# Side chains at the interface of a minibinder and a hemerythrin domain

The target is a hemerythrin domain-containing protein from Actinomycetes, possibly a single domain of it. Its site is mostly helical and mixes nonpolar and charged side chains.

Target sequence: MTVCQYCGCRDIPLIKEFIAEHESIVNLAGQVRGALDRGDIAGAREQLRRLQDTLREHWAGEEQGLFTVMRDEPECAGYVDALECEHREMAAVVAAADLTTVAGRELVLASLAALRPHIEKEEDGLFPMSLTTLSGEQWNSAIAAWELAHRRAMPS

Starting binder, 85 residues: SAKAEARLAFKMLLKAVQKINPSLTNEKMEEEQKEFKKLLDAGDAEGVKKLAQKYVKAAKGEPKAFDAAQKFMKRIKVLLVEIAN

In silico complex, binder last:
């Protein structure tokens, strides 16, 4: 029985890709935290750079596609705006990070801790909303934006 | 706010059910949303959960609707904890 494959995962390749990207982001965040816990500032800086690059690509795919089409639904617009605001807040912390100071390390760690609640809002809020809201045309638009941001075709 | 997010989550739960059960009219949905707000404002977390669970059960039998409904219920539960703190 494969009823579960119709829960949005297999029929919505874009959502599957975003969830996989979230898993990569959480893994990189863990590597930054691990390096900081060990006192490996140089290693933490390198992993934070990788995280920043991954977040930039991931957020471009979300913001230029799915967020854009979801914002057209008035009841979702505020929810989308709040998520995008959180992207900007996290981007600012990561860009200004000074891992050589206690305050800088604490600020980065707090921002990393906010990733899971942020991802939960997307996976347990926004993504289900998209399943109940978007037309096929809007899905195609969001997929095209993802492909442009990632410079590759959506896996089938 | 957590209360506003909980109310949006419940509204989306109702929309998920409505897609598979058109007898759930917009009028009934408005009535249920008013009741949800009343329970939420009164701090009646168990009443909130019972009301939302009614609609999760109503989504049973259509996999996409049921999956969405379960995720909205999970979101409501998380937000209730945030509201209590």
């Amino acid at each position: 029985m494969t009823v579960c494959q119709y829960c949005g995962c297999r029929d919505i390749p874009l959502i599957k890709e975003f969830i996989a990207e979230h898993e990569s982001i959480v893994n990189l965040a863990g590597q930054v935290r691990g390096a900081l816990d060990r006192g490996d500032i140089a290693g933490a800086r390198e992993q934070l750079r990788r995280l920043q690059d991954t977040l930039r690509e991931h957020w471009a795919g979300e913001e230029q596609g799915l967020f854009t089409v979801m914002r057209d639904e008035p009841e979702c617009a505020g929810y989308v705006d709040a998520l995008e605001c959180e992207h900007r807040e996290m981007a600012a912390v990561v860009a200004a990070a000074d891992l050589t100071t206690v305050a800088g390390r604490e600020l980065v760690l707090a921002s990393l801790a906010a990733l899971r609640p942020h991802i939960e809002k997307e996976e347990d809020g926004l993504f289900p909303m998209s399943l109940t809201t978007l037309s096929g045309e809007q899905w195609n638009s969001a997929i095209a934006a993802w492909e442009l941001a990632h410079r590759r075709a959506m896996p089938s | 706010s957590a209360k506003a997010e909980a109310r949006l989550a419940f509204k989306m739960l109702l929309k998920a059910v409505q897609k598979i059960n058109p007898s759930l009219t917009n009028e009934k949905m408005e009535e249920e949303q008013k009741e949800f707000k009343k329970l939420l404002d009164a701090g009646d977390a168990e009443g909130v959960k019972k009301l939302a669970q009614k609609y999760v059960k109503a989504a049973k039998g259509e996999p996409k609707a049921f999956d969405a409904a379960q995720k909205f219920m999970k979101r409501i539960k998380v937000l209730l904890v945030e509201i209590a703190n």

All structures and binding changes here come from a computational model, and none is measured. Each mutant is made from the best design so far and compared with it. Target residues are always marked as such, and all others belong to the binder.

## Helices 1 and 4 around target M129

L8, on helix 1, rests against target Y79 and M129. Does L8S make the modelled association less stable?

Prediction: Yes, far less stable, so L8 stays. The mutant cannot be placed on the target with confidence. Small, polar serine probably gives up nonpolar packing that leucine supplies.

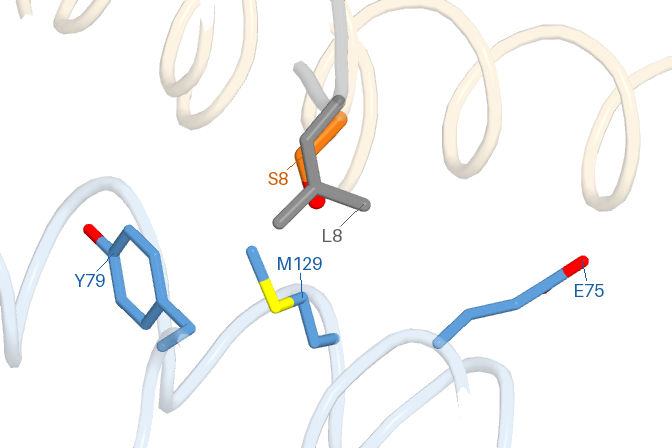
L8S overlaid on the earlier design's pose, with the old side chain gray, the new one orange, and target E75, Y79 and M129 blue. The close-ups each come from a single predicted structure, whose polar contacts are dashed; some don't hold up in repeat predictions, and the text doesn't count them.

M12, one turn along, touches target M129. Does M12F help, hurt or make no difference?

Prediction: It helps greatly and is carried forward. F12 keeps target M129 and adds target C76, although K71 loses its salt bridge to target D124. The broad ring likely fills this nonpolar patch more fully.

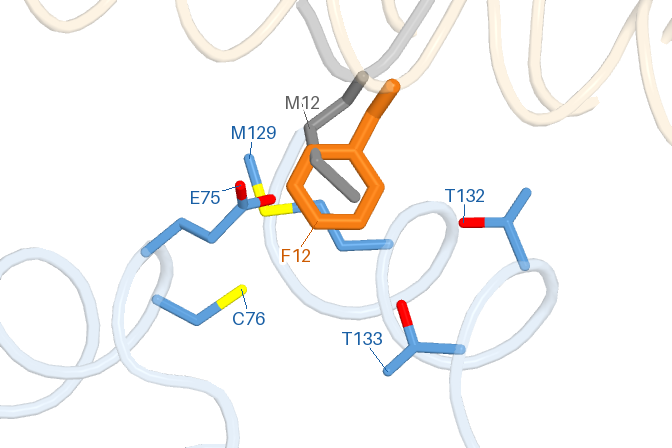
M12F among target E75, C76, M129, T132 and T133.

A68, on helix 4, only grazes target P128. What does A68I do to predicted affinity?

Prediction: It raises it sharply, and I68 is kept. Isoleucine reaches target L131, plausibly burying surface that alanine leaves open. F12 also gains target T132 and T133, while K19 stops packing against target T132.

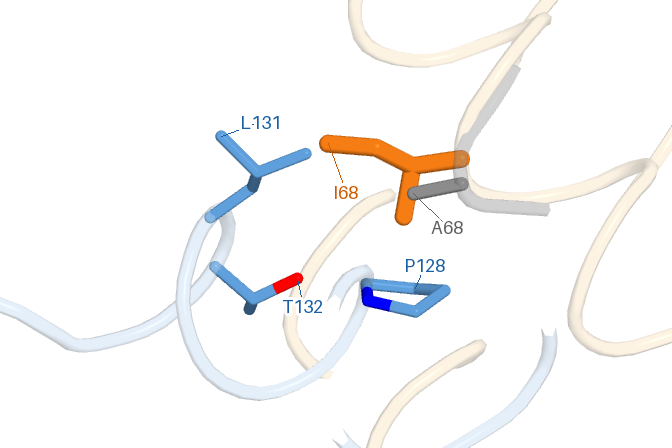
A68I beside target P128, L131 and T132.

L8 still lies against target Y79 and M129. Following L8Y, how does the binder compare with the best design so far?

Prediction: It binds far worse, and leucine is retained. No reliable pose emerges, but tyrosine may be too bulky or too polar at its tip. Together with serine, this suggests a need for a medium-sized nonpolar side chain.

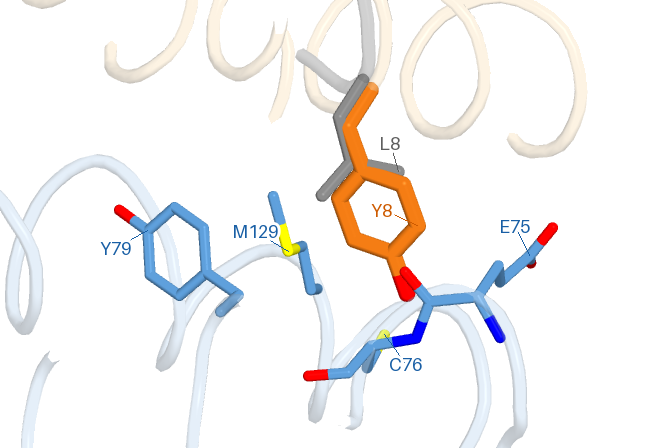
L8Y overlaid on the earlier design's pose, near target E75, C76, Y79 and M129.

On helix 1, A9 has no consistent target contact and A16 just brushes target T132. What would you expect from A9M and A16W together?

Prediction: Expect stronger binding, and both are carried forward. M9 meets target Y79, G125 and M129, while W16 covers target L131 and T132. K19 again packs against target T132, I68 gains target P128, and K71 recovers its salt bridge to target D124. The larger side chains probably extend the buried surface, though their shares cannot be separated.

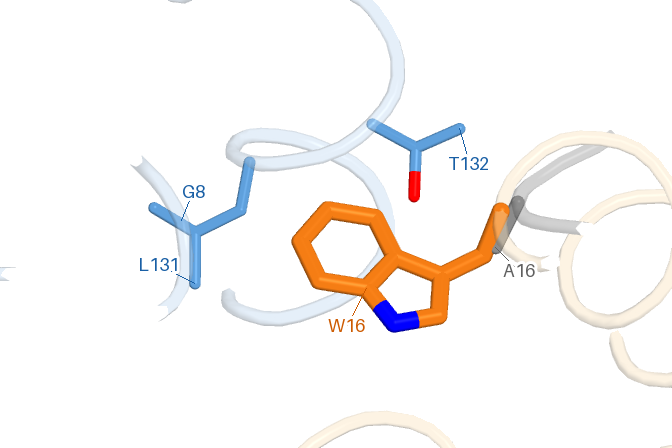
A16W with target G8, L131 and T132.

## The loop before helix 4

E62 sits in a loop and makes no lasting contact with the target. Does E62I make the computed association less stable?

Prediction: No, stability is about the same, so E62 remains. Isoleucine leans on target Y6, apparently too peripheral a contact to matter.

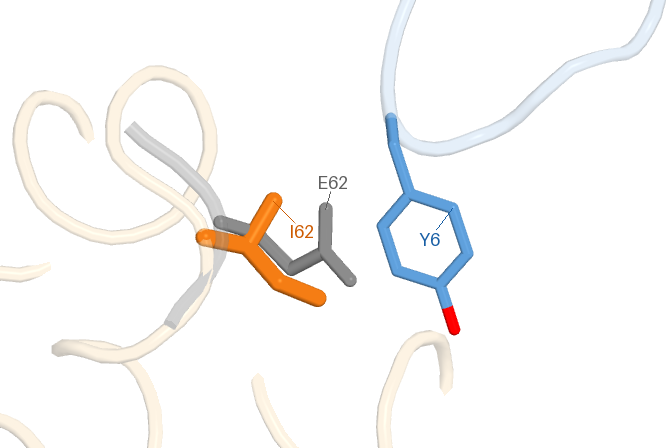
E62I near target Y6.

E62L puts leucine in place of the same unengaged glutamate. Is it helpful, harmful or neutral?

Prediction: Neutral, and it is not kept. Leucine also reaches target Y6, so moving the side chain's branch point seems to change little.

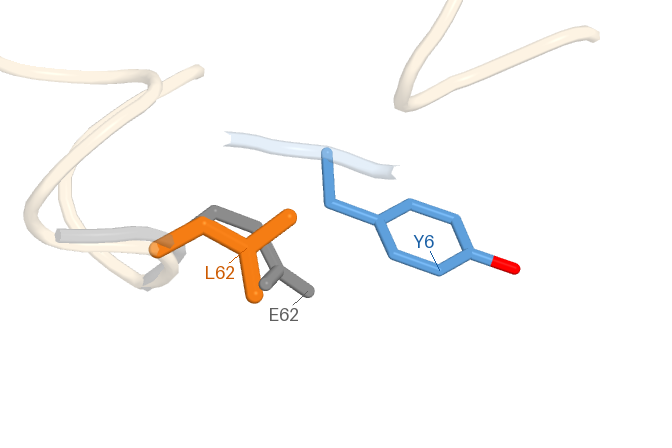
E62L near target Y6.

E62N swaps that glutamate for a shorter, uncharged amide. What does it do to modelled affinity?

Prediction: It leaves it about unchanged, and E62 stays. Asparagine merely skims target C7. Neither charge nor nonpolar character appears important here.

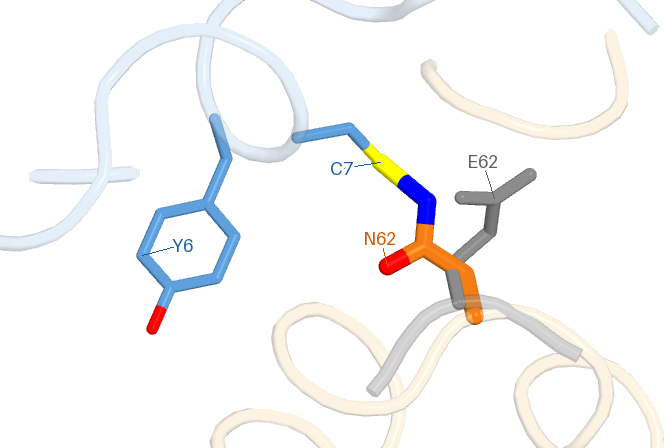
E62N with target Y6 and C7.

## The helical face and its charged border

On helix 4, K71 lies along target D124 and P128, forming a salt bridge with the aspartate. R75 touches target K121 despite their like charges. Following K71T and R75V, how does the binder compare with the best design so far?

Prediction: It binds worse, and neither mutation is kept. The pose shifts, with T71 hydrogen bonding to the backbone of target D124 and V75 touching target K121 and D124. V78 gains target P117 and E120, but E82 approaches the like-charged target E86. F12 loses target T132 and T133, and K19 loses its hydrogen bond to target T132. These losses and the missing salt bridge may outweigh the gains.

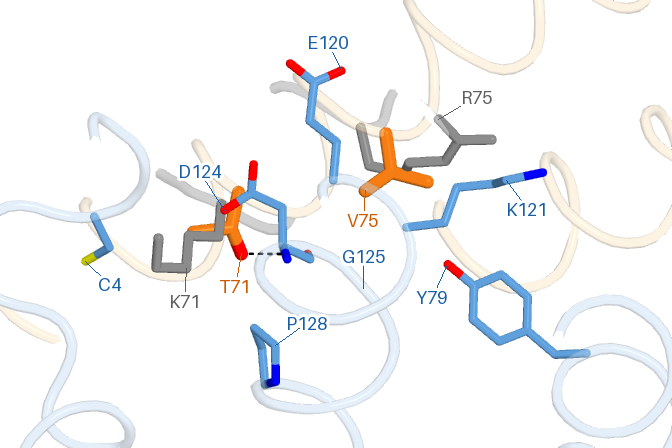
K71T and R75V with nearby target residues, including E120, K121, D124 and P128.

M9 nestles against target Y79, G125 and M129. What would you expect from M9D?

Prediction: Expect much weaker binding, so M9 stays. Aspartate hardly reaches target M129. R75 gains a hydrogen bond to target Y79 and moves its charge away from target K121, but this does not compensate. The likely costs are lost packing and a charge stranded in a nonpolar patch.

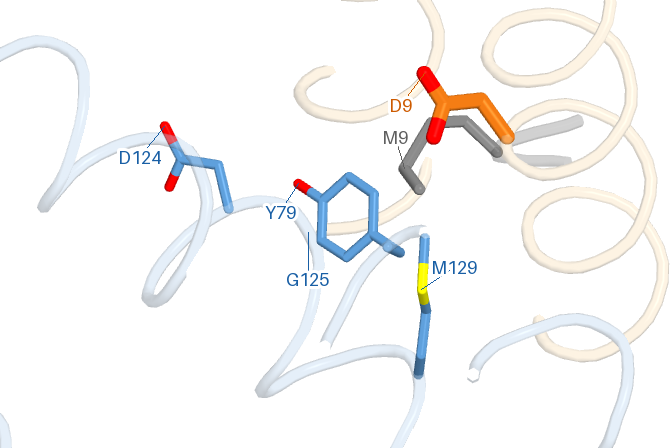
M9D among target Y79, D124, G125 and M129.

K74, on helix 4, touches target D124 and forms a salt bridge with it. Does K74L make the modelled association less stable?

Prediction: No, stability is similar, and K74 remains. Leucine scarcely contacts target D124. Elsewhere, K19 gains target V3, I68 gains target C9, and I20 loses target Y6. The bridge may be dispensable because K71 pairs with the same aspartate.

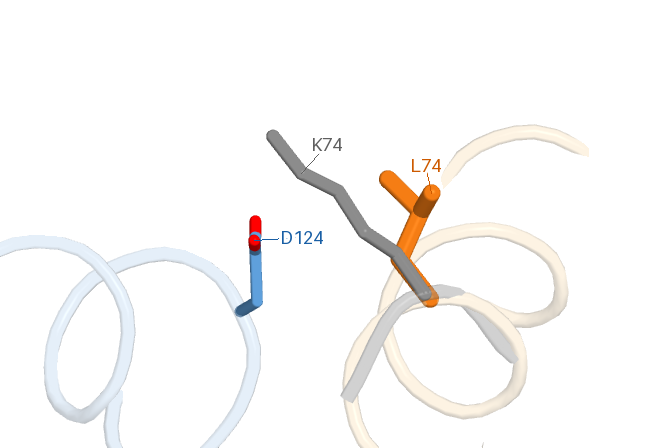
K74L beside target D124.

K15, on helix 1, forms a salt bridge with target E75 and touches target T132, while R75 lies against target K121. Do K15E and R75H together help, hurt or make no difference?

Prediction: They hurt badly and are dropped. H75 hydrogen bonds to target Y79 and touches target K121 and D124, while E15 sets a negative charge near target E75. Turning attraction into repulsion is a plausible cause, though neither mutation is tested alone.

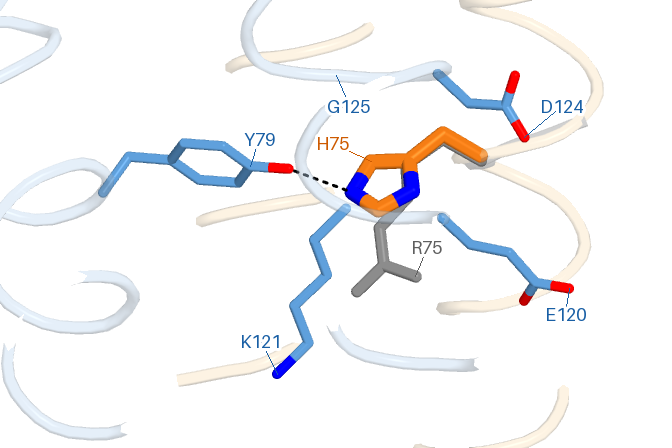
R75H with target Y79, E120, K121, D124 and G125.

E62 has no regular partner, whereas K71 pairs with target D124 and touches target P128. What do E62W and K71Y do to predicted affinity?

Prediction: They lower it steeply, and neither is kept. W62 finds no lasting contact, and Y71 retains only target P128. E5 gains a hydrogen bond to target Y79 and the charge of R75 moves away from target K121, but L8 loses target E75 and I20 loses target Y6. The missing salt bridge may contribute, although this pair alone cannot show that.

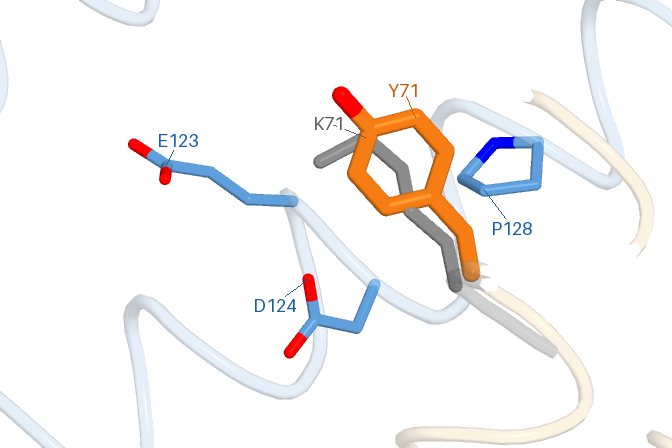
K71Y beside target E123, D124 and P128.

## The rim, from the target's N-terminal segment to its E75

I20, on helix 1, rests on target Y6. Following I20M, how does the binder compare with the best design so far?

Prediction: It binds comparably, so I20 stays. Methionine holds no consistent contact, while K19 gains a hydrogen bond to the backbone of target L131. The tyrosine contact seems to be worth little, or the new bond offsets its loss.

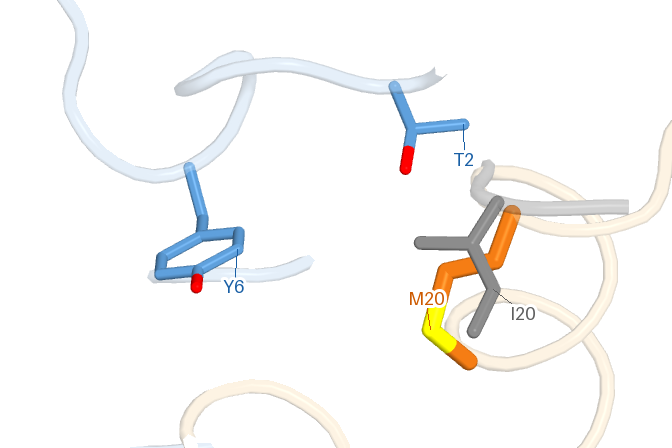
I20M near target T2 and Y6.

K64, on helix 4, now lies against target R10. What would you expect from K64E?

Prediction: Expect roughly unchanged binding, and K64 remains. Glutamate keeps the contact and adds a salt bridge to target R10. If exposed, such a pair may gain little over each charge interacting with water.

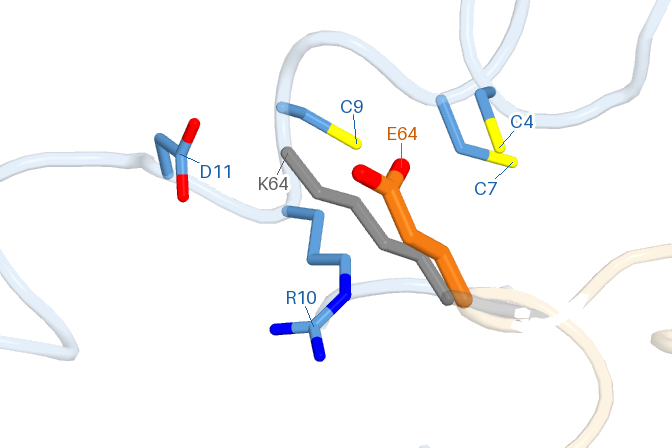
K64E with target C4, C7, C9, R10 and D11.

E62 still has no settled contact from its loop. Does E62W alone make the computed association less stable?

Prediction: No, stability is about the same, and it is not kept. Tryptophan touches target V3, while I20 loses target Y6. Since E62W is tolerated alone, K71Y is the likely source of the large drop when the two are combined.

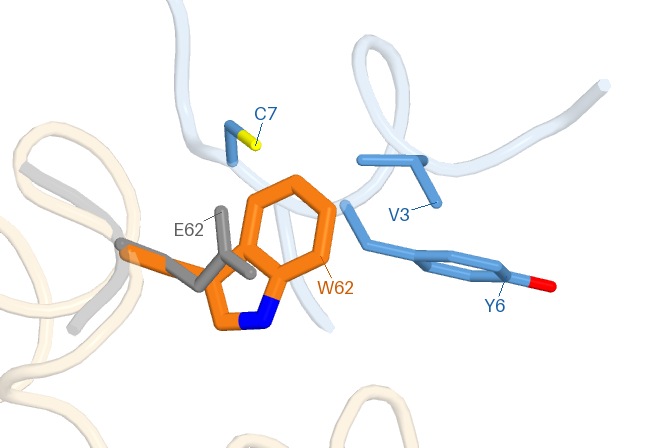
E62W near target V3, Y6 and C7.

K19, on helix 1, packs against target T132 and hydrogen bonds to its backbone. Is K19Q helpful, harmful or neutral?

Prediction: Neutral, so K19 stays. Glutamine loses the packing but preserves the hydrogen bond, suggesting that a long donor serves here without a positive charge.

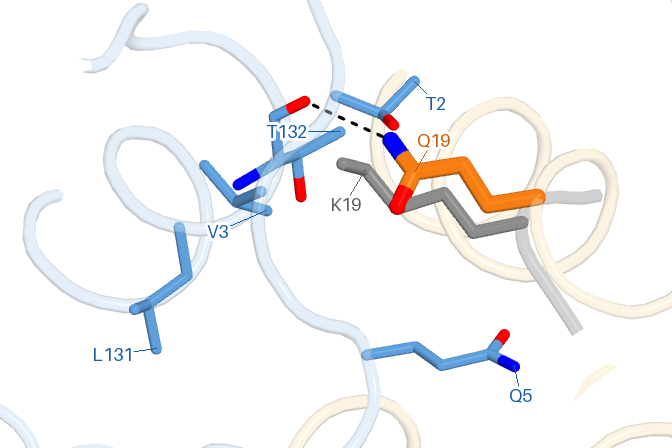
K19Q with target T2, V3, Q5, L131 and T132.

K11, also on helix 1, lies against target E75 in a salt bridge, and K19 bonds to the backbone of target T132. What do K11H and K19T do to modelled affinity?

Prediction: They lower it greatly, and both lysines stay. H11 makes only a hydrogen bond to target E75, T19 has no stable contact, and F12 loses target T133. Histidine is mostly uncharged and threonine is probably too short, so either or both could be responsible.

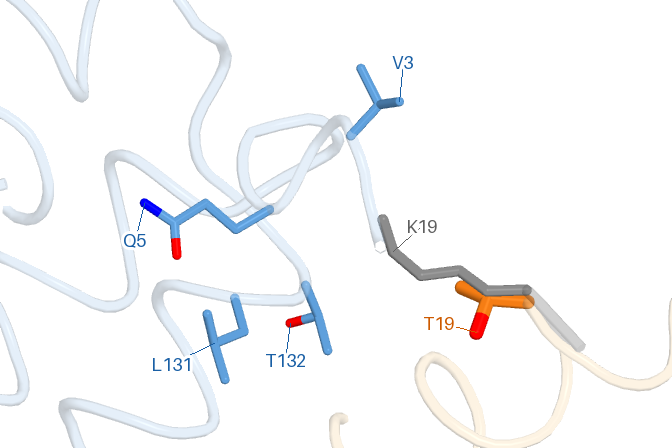
K19T with target V3, Q5, L131 and T132.

## The whole interface

The best design overall carries A9M, M12F, A16W and A68I. It is predicted to bind far better than the start, and its interface is modelled with confidence.

Final sequence: SAKAEARLMFKFLLKWVQKINPSLTNEKMEEEQKEFKKLLDAGDAEGVKKLAQKYVKAAKGEPKAFDIAQKFMKRIKVLLVEIAN

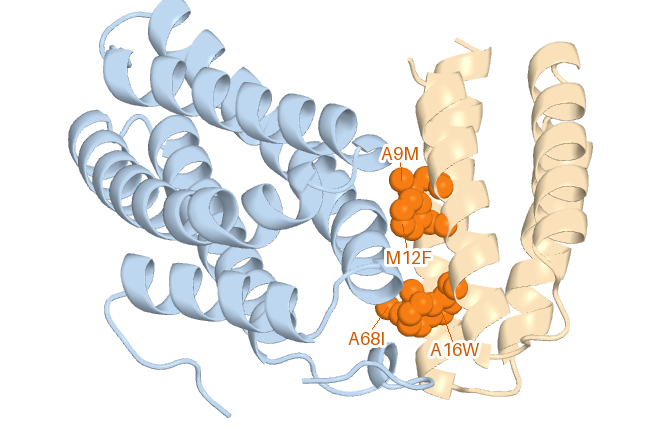
The final complex, with the target pale blue, the binder pale orange and the side chains that differ from the start as orange spheres.

The predictions favor a broad nonpolar face on helices 1 and 4, covering target Y79, P128, M129, L131 and T132. That means medium-sized leucine at binder position 8, methionine at 9, aromatic rings at 12 and 16, and isoleucine at 68, although W16 is assessed only together with M9. F72 also touches this patch but is never varied.

Around that face, they favor lysines at 11 and 15 opposite target E75, lysine at 71 opposite target D124, and a long hydrogen bond donor at 19. These preferences rest largely on double mutants and are less certain. Positions 20, 62, 64 and 74 tolerate the substitutions tried without predicted gain.

The changes to avoid are a small polar or bulky aromatic residue at 8, aspartate at 9 and, probably, any loss or reversal of positive charge at 11, 15 or 71.